# Shaping a nanobody against an acyl carrier protein

A conserved serine, which in acyl carrier proteins bears the phosphopantetheine arm, sits at one edge of this binding site. The target was the meromycolate extension acyl carrier protein from Alphaproteobacteria, and the binder was a nanobody. All structures and binding outcomes here were computed, and none was measured.

Target sequence: MTREAIFNDLNEIFADVLDLGDLSLTEATIADDVEEWDSLSHIRLVVSIEQHYGFKFTTAEIEALKSVGDLVDCIQKKTG

Starting nanobody: EVQLVESGGGLVQAGGSLRLSCVASGITVEDAVLAWYRQPPGNERDWVATIYRGIAVYADSVKGRFTVSRDNAKNTLYLQMNSLEPEDTATYYCWDEFKRIWGQGTLVTVSS

Predicted complex (target, then binder):
Amino acid sequence: MTREAIFNDLNEIFADVLDLGDLSLTEATIADDVEEWDSLSHIRLVVSIEQHYGFKFTTAEIEALKSVGDLVDCIQKKTG
Amino acid sequence: EVQLVESGGGLVQAGGSLRLSCVASGITVEDAVLAWYRQPPGNERDWVATIYRGIAVYADSVKGRFTVSRDNAKNTLYLQMNSLEPEDTATYYCWDEFKRIWGQGTLVTVSS
Repeated sequence: MTREAIFNDLNEIFADVLDLGDLSLTEATIADDVEEWDSLSHIRLVVSIEQHYGFKFTTAEIEALKSVGDLVDCIQKKTG
Repeated sequence: EVQLVESGGGLVQAGGSLRLSCVASGITVEDAVLAWYRQPPGNERDWVATIYRGIAVYADSVKGRFTVSRDNAKNTLYLQMNSLEPEDTATYYCWDEFKRIWGQGTLVTVSS
């Protein structure tokens, strides 16, 4: 999948899980940039992404996700 | 058919410890997103901890004192509560995030 397509998907997933109306994610976005993105919602986001794309992150991948760019990189590799 | 049953609640002195159990049926705890919530008397349910595939996350109020774990062979979720304080008094509920099922709760009372 293209990075643009993945970003479009993630904007919708994040908005839904975090209960936000409007969200524009960038490569550099981290949890500290989004107040609603905390440790609990991080797990919820991971599960929603897994359900959307039909794959599972490994535990190591989940722990290594620091930015949306890292997340998109991982999704691109697993859907690839 | 999905059922979560909590146990292990009771009366404990401040500074003490308790371990709560949540026995699951109809799901496999290894594959589930499971959580503990608690409801203090007269208040709303508050999130305590969530576990998914070896990753556990905690509310700030319990971090360092509470540990969530699971026993896949017994299909059971645990909450180890140490250094208990009176404000930890609540009914504790097991929650399956994906199936959206609550257990019946187990009461924990922490006396000073």

Numbering runs sequentially along each chain and follows no antibody scheme. On the target, that serine, S39, begins a helical face presenting L40, H42, I43, R44, V46, V47, E50 and Q51. A loop holding K56, F57 and T58 leads to another helix with T59, I62 and E63.

Every change was made in the nanobody, on the running best, which was initially the starting design.

## 1. R53N

The binder's R53, in CDR2, formed a salt bridge with target E50, lay near the like-charged K56, and hydrogen-bonded to T59 and the F57 backbone. R53N had essentially no predicted effect on binding. Asparagine lost the salt bridge but still bonded to F57 and T59 and touched I62. Relief from K56 may have offset the loss.

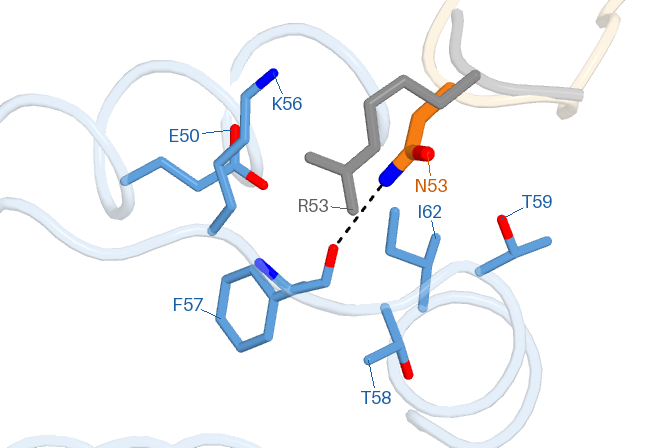
R53N near target E50, K56, F57, T59 and I62, with the old side chain gray, the new one orange and target residues blue. Each close-up shows one of several predicted models, with close polar atoms joined by dashes; the text follows the consensus of the predictions, so the two can differ.

## 2. I55D

I55, in CDR2, rested against the target's T59, I62 and E63. The predicted affinity with I55D trailed that of the running best. The variant could not be placed reliably, probably because aspartate removed nonpolar surface and brought a negative charge near E63.

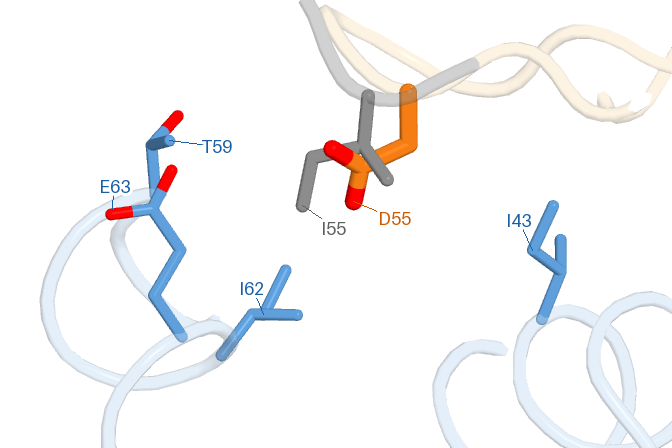
I55D beside target I43, T59, I62 and E63.

## 3. T50I and V57E

In CDR2, T50 touched target L40, while V57 touched S39 and I43. Together, T50I and V57E left modelled binding about where it was. Isoleucine additionally reached I43, and glutamate added a hydrogen bond to S39, but these extra contacts brought no net gain.

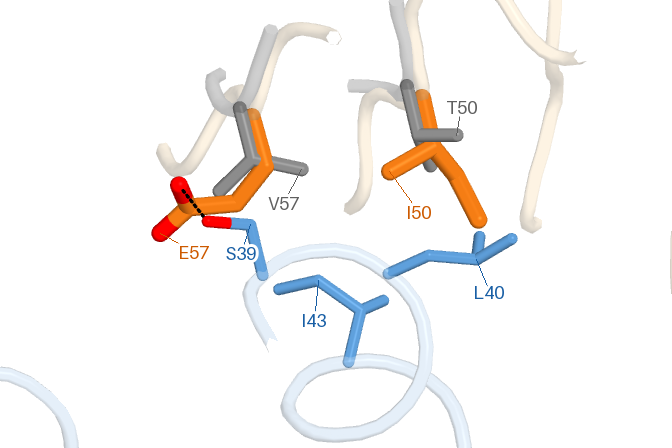
T50I and V57E with target S39, L40 and I43.

## 4. E97L

E97, in CDR3, lay against the target's R44 and formed a salt bridge with it. With E97L, the binder's predicted hold loosened sharply. No dependable pose emerged. Leucine cannot pair with a charge, which suggested that the salt bridge helped anchor the complex.

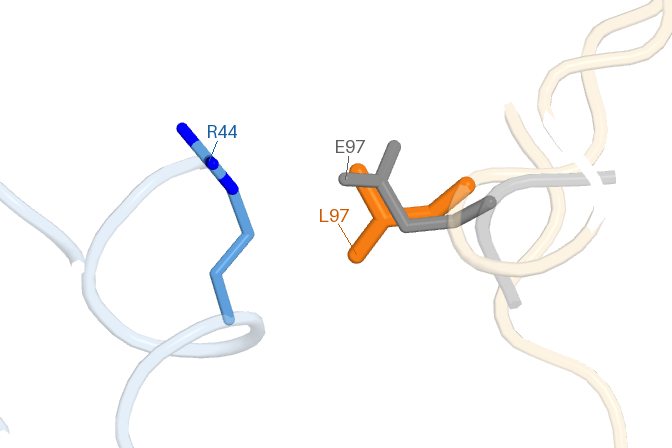
E97L opposite target R44.

## 5. R53Y and Y58S

R53 engaged target E50, F57 and T59, whereas Y58, also in CDR2, only grazed S39. Engineering in R53Y and Y58S made a partner predicted to be about as tight as before. Tyrosine hydrogen-bonded to E50 and the F57 backbone and touched I62, while serine made no lasting contact. Neighboring contacts shifted too. Position 53 again appeared able to do without its charge.

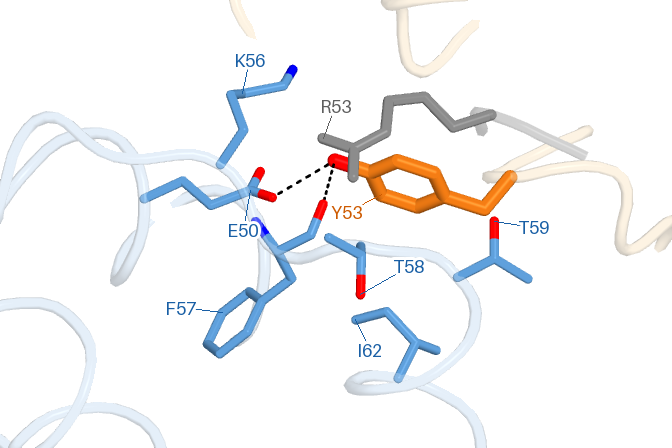
R53Y among target E50, K56, F57, T59 and I62.

## 6. E97S

This variant replaced E97, the salt-bridge partner of target R44, with serine. Applied to this binder, E97S was predicted to be highly detrimental, and its placement was uncertain. A small polar residue served no better than leucine, so R44 probably needed the charge and reach of glutamate.

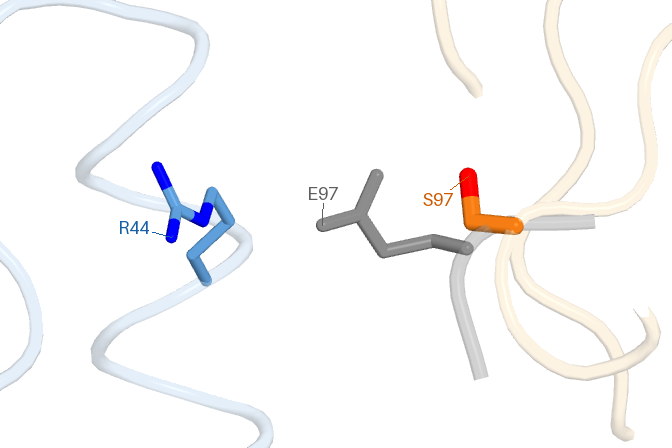
E97S facing target R44.

## 7. I55M and V57A

I55 contacted target T59, I62 and E63, and V57 contacted S39 and I43. The computed effect of I55M with V57A was favorable, and both entered the running best.

Methionine settled among I43, V46 and I62, and alanine lay against S39 and L40, although framework Y37 lost a hydrogen bond to R44. The flexible methionine plausibly suited that hydrophobic patch, with alanine making room, but their contributions were not separated.

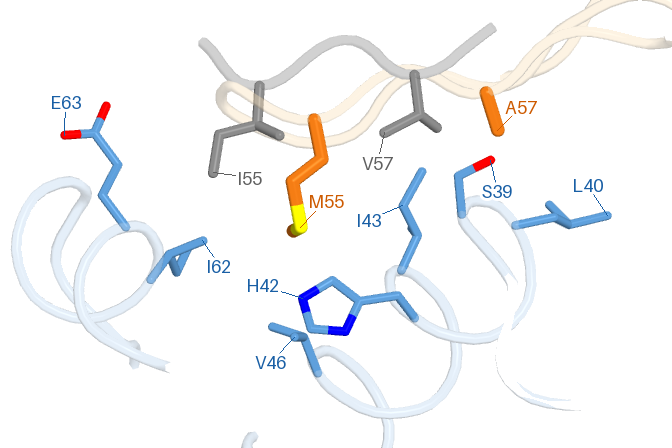
I55M and V57A with target S39, L40, I43, V46, I62 and E63.

## 8. Y52I and R53E

Y52, in CDR2, covered target I43, V47 and E50 and hydrogen-bonded to E50. R53 bound E50 and the F57 backbone. The affinity predicted for Y52I with R53E fell far below that of the running best, and no trustworthy pose was found. Losing the ring and hydroxyl, placing an acid beside E50, or both could have been responsible.

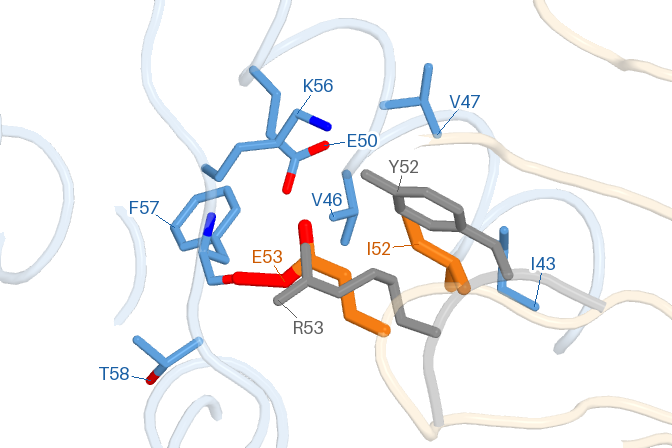
Y52I and R53E near target I43, V47, E50, K56 and F57.

## 9. Y52R and E97I

Y52 spanned target I43, V47 and E50, while E97 paired with R44. Combining Y52R and E97I greatly worsened modelled binding and left the binder's position unresolved. Losing E97 might have been enough, given variants 4 and 6, so this said little about arginine at 52.

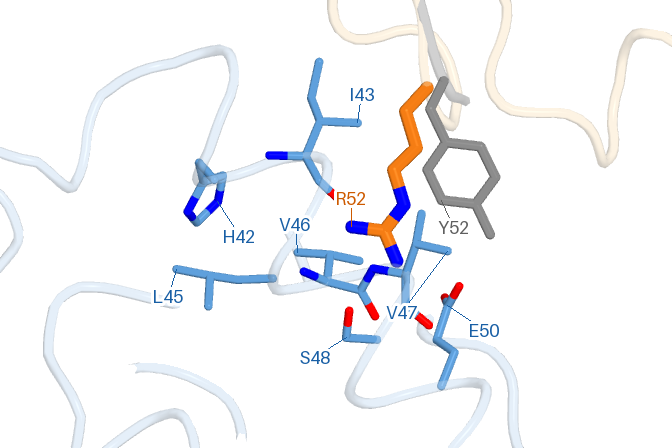
Y52R, with the variant laid onto the earlier design's pose, near target I43, V46, V47 and E50.

## 10. A56T

A56, in CDR2, only brushed target S39 and I43. With A56T, the predicted hold was essentially unchanged. Threonine made the same faint contacts, as might be expected at the rim of an interface.

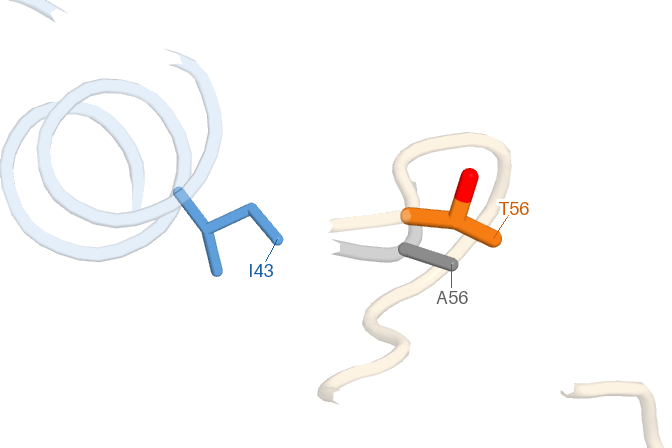
A56T near target I43.

## 11. R53Y and E97R

R53 formed a salt bridge with target E50 and bonded to the F57 backbone, and E97 paired with R44. Introducing R53Y and E97R gave a far looser predicted partner, with no reliable pose. Since variant 5 had tolerated R53Y, the likelier cause was E97R, which would set one positive charge against another.

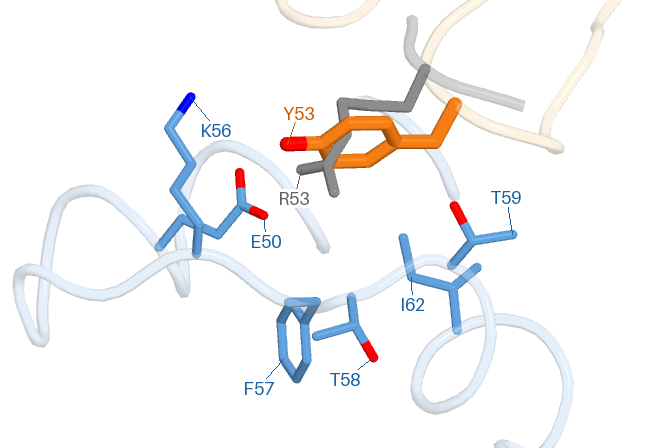
R53Y beside target E50, K56, F57, T59 and I62.

## 12. F98M

F98, in CDR3, leaned on the target's Q51. F98M was predicted to benefit binding and joined the running best. Methionine touched V47 and Q51 only lightly, so the contacts did not explain the gain.

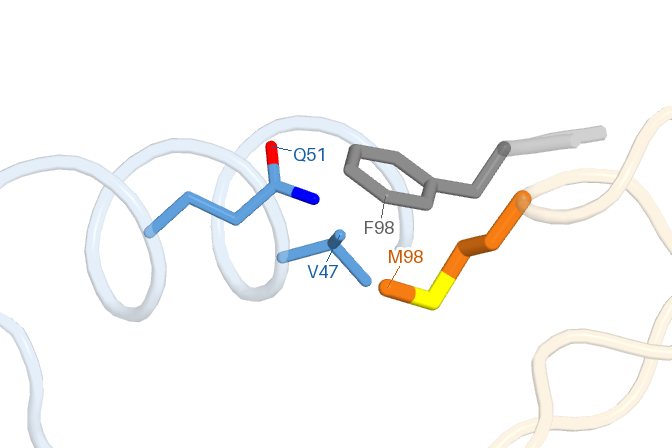
F98M with target V47 and Q51.

## 13. R53V

In the running best's model, R53 hydrogen-bonded to the backbone of target F57. The computed effect of R53V was neutral. Valine gave up that bond and rested against I62, apparently an even exchange.

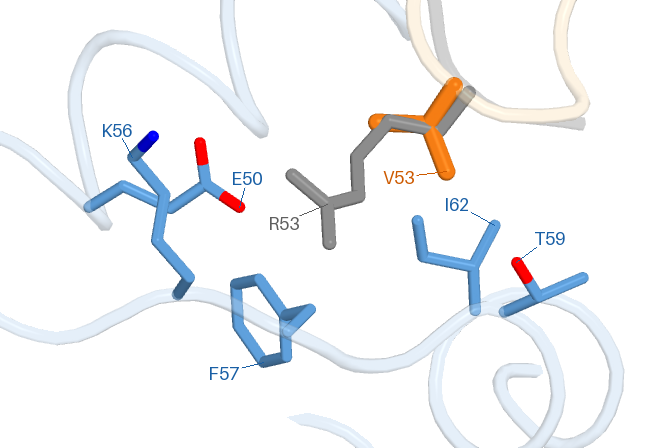
R53V near target E50, K56, F57, T59 and I62.

## 14. G54V

G54, in CDR2, had no persistent contact with the target. The predicted affinity conferred by G54V exceeded that of the running best, and the change was carried forward. Valine lay against target T59, probably adding nonpolar contact where glycine had no side chain to offer. It may also have stiffened the loop.

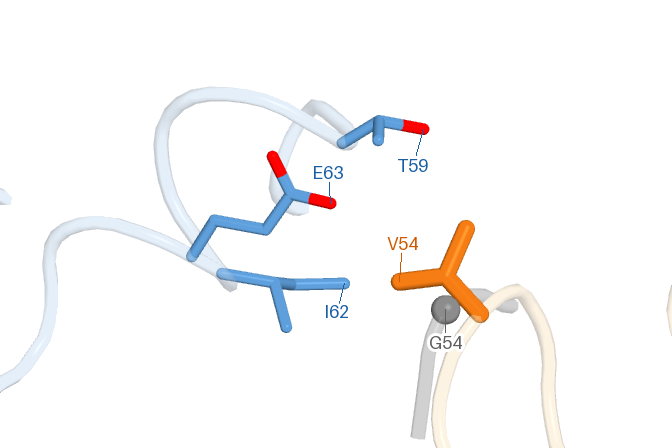
G54V with target T59, I62 and E63.

## 15. R53K and A56F

R53 now engaged target E50, I62 and the F57 backbone, while A56 skimmed S39 and I43. The pair R53K and A56F left modelled binding much as it was. Lysine reproduced arginine's contacts, and phenylalanine remained peripheral despite its size, so the target likely met a similar surface.

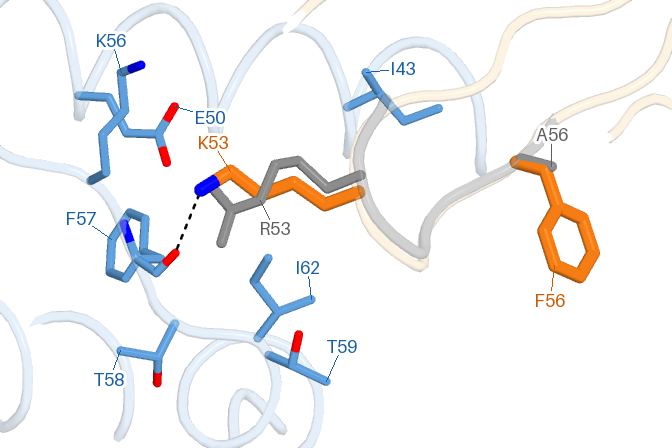
R53K and A56F near target I43, E50, K56, F57 and I62.

## 16. Y52R

Y52 lay across target I43 and V47 and contacted E50, with which it shared a hydrogen bond. With Y52R alone, the predicted hold loosened.

Arginine kept V47 and formed a salt bridge with E50, but it lost I43 and approached the positive K56. Elsewhere, binder D31 paired with K56, while T50 lost I43 and R53 lost I62. The new salt bridges apparently could not repay the lost packing.

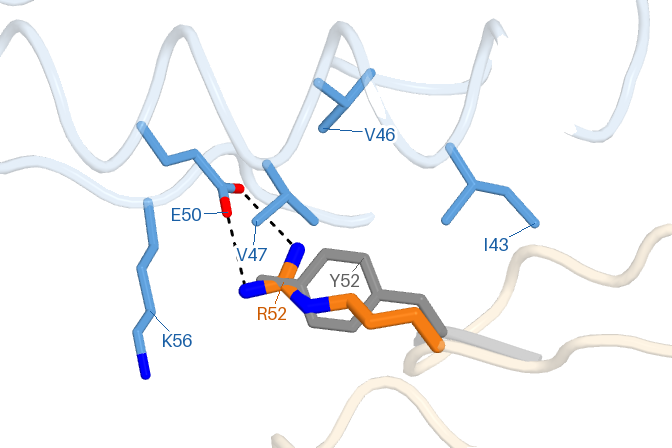
Y52R among target I43, V46, V47, E50 and K56.

## 17. V33F

V33, in CDR1, touched the target's V47. Building in V33F gave a partner of about equal predicted strength. The ring reached I43 and R44 as well as V47, but binder R53 lost I62, perhaps cancelling any benefit.

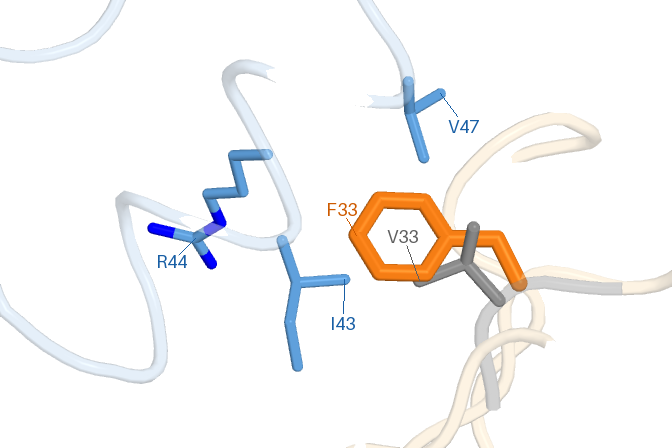
V33F against target I43, R44 and V47.

## 18. M55Y and A56V

M55 nestled among target I43, V46 and I62, and A56 lay at the rim near S39 and I43. Applied together, M55Y and A56V were predicted to be detrimental.

Tyrosine kept methionine's partners and hydrogen-bonded to H42, valine merely grazed I43, and binder V54 lost T59. Position 56 had tolerated other changes, so the bulky ring was the likelier cause, perhaps by displacing the loop.

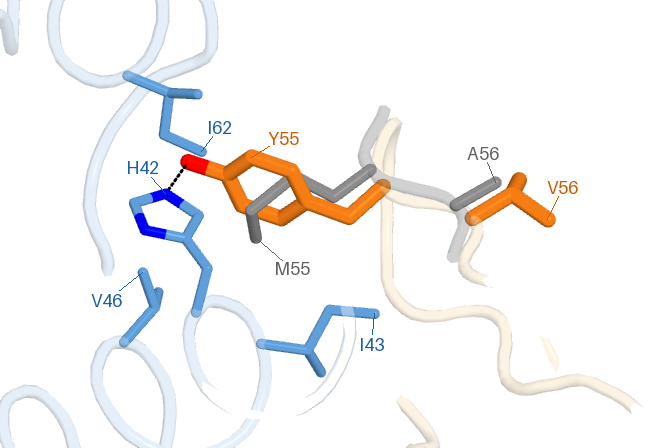
M55Y and A56V with target H42, I43, V46 and I62.

## 19. V33I and Y52F

V33 touched target V47, and Y52 contacted I43, V47 and E50. The computed effect of V33I with Y52F was unfavorable.

Isoleucine kept V47, and phenylalanine kept I43 and V47 but lost E50, including the hydrogen bond. Binder R53 moved from I62 toward K56, and T50 lost I43. As position 33 had accepted a larger residue, the missing hydroxyl was the more probable cause, though it was not tested alone.

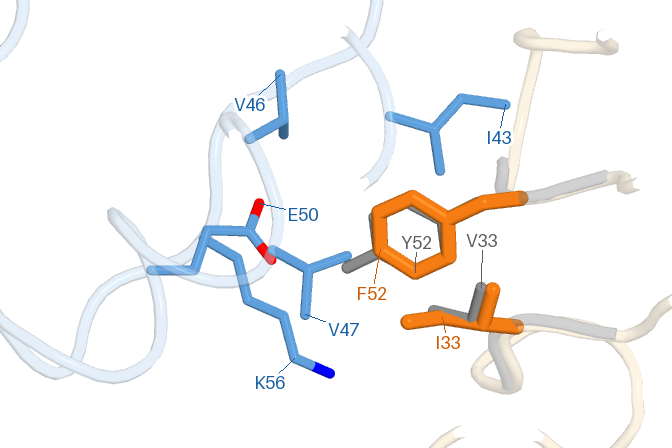
V33I and Y52F near target I43, V46, V47, E50 and K56.

## The best design

Variant 14 was the best overall, carrying G54V, I55M, V57A and F98M. It was predicted to bind far better than the starting design, with a confidently modelled interface.

Final nanobody: EVQLVESGGGLVQAGGSLRLSCVASGITVEDAVLAWYRQPPGNERDWVATIYRVMAAYADSVKGRFTVSRDNAKNTLYLQMNSLEPEDTATYYCWDEMKRIWGQGTLVTVSS

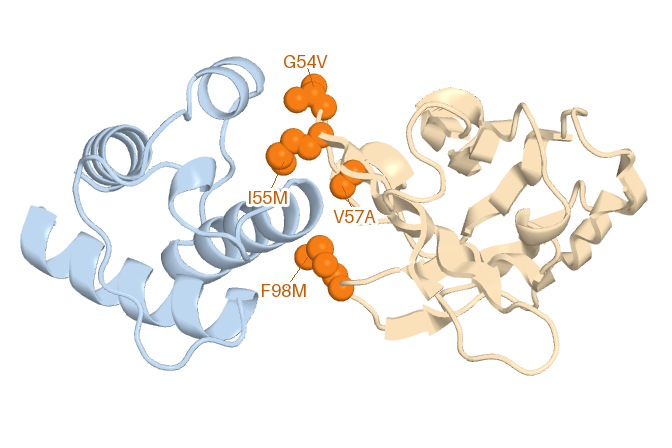
The whole final complex, with the target pale blue, the binder pale orange and the side chains that differ from the start as orange spheres.

## What this target wants

The predictions favored a nonpolar center flanked by specific polar contacts. On the binder, they favored glutamate at 97 to pair with target R44, and tyrosine at 52 to cover I43 and V47 while hydrogen-bonding to E50. They also favored a flexible hydrophobic methionine at 55 against I43, V46 and I62, found together with a small alanine at 57. Valine at 54 against T59 helped, as did methionine at 98, for unclear reasons.

Binder W47 and T50 covered L40, and V33 met V47. Positions 33, 53 and 56 accepted varied side chains without predicted gain. The predictions argued against replacing E97 or Y52, against aspartate at 55 and, less certainly, against a bulky ring at 55 or an acid at 53. Extra hydrogen bonds and salt bridges did not by themselves improve predicted binding, particularly when existing packing was lost.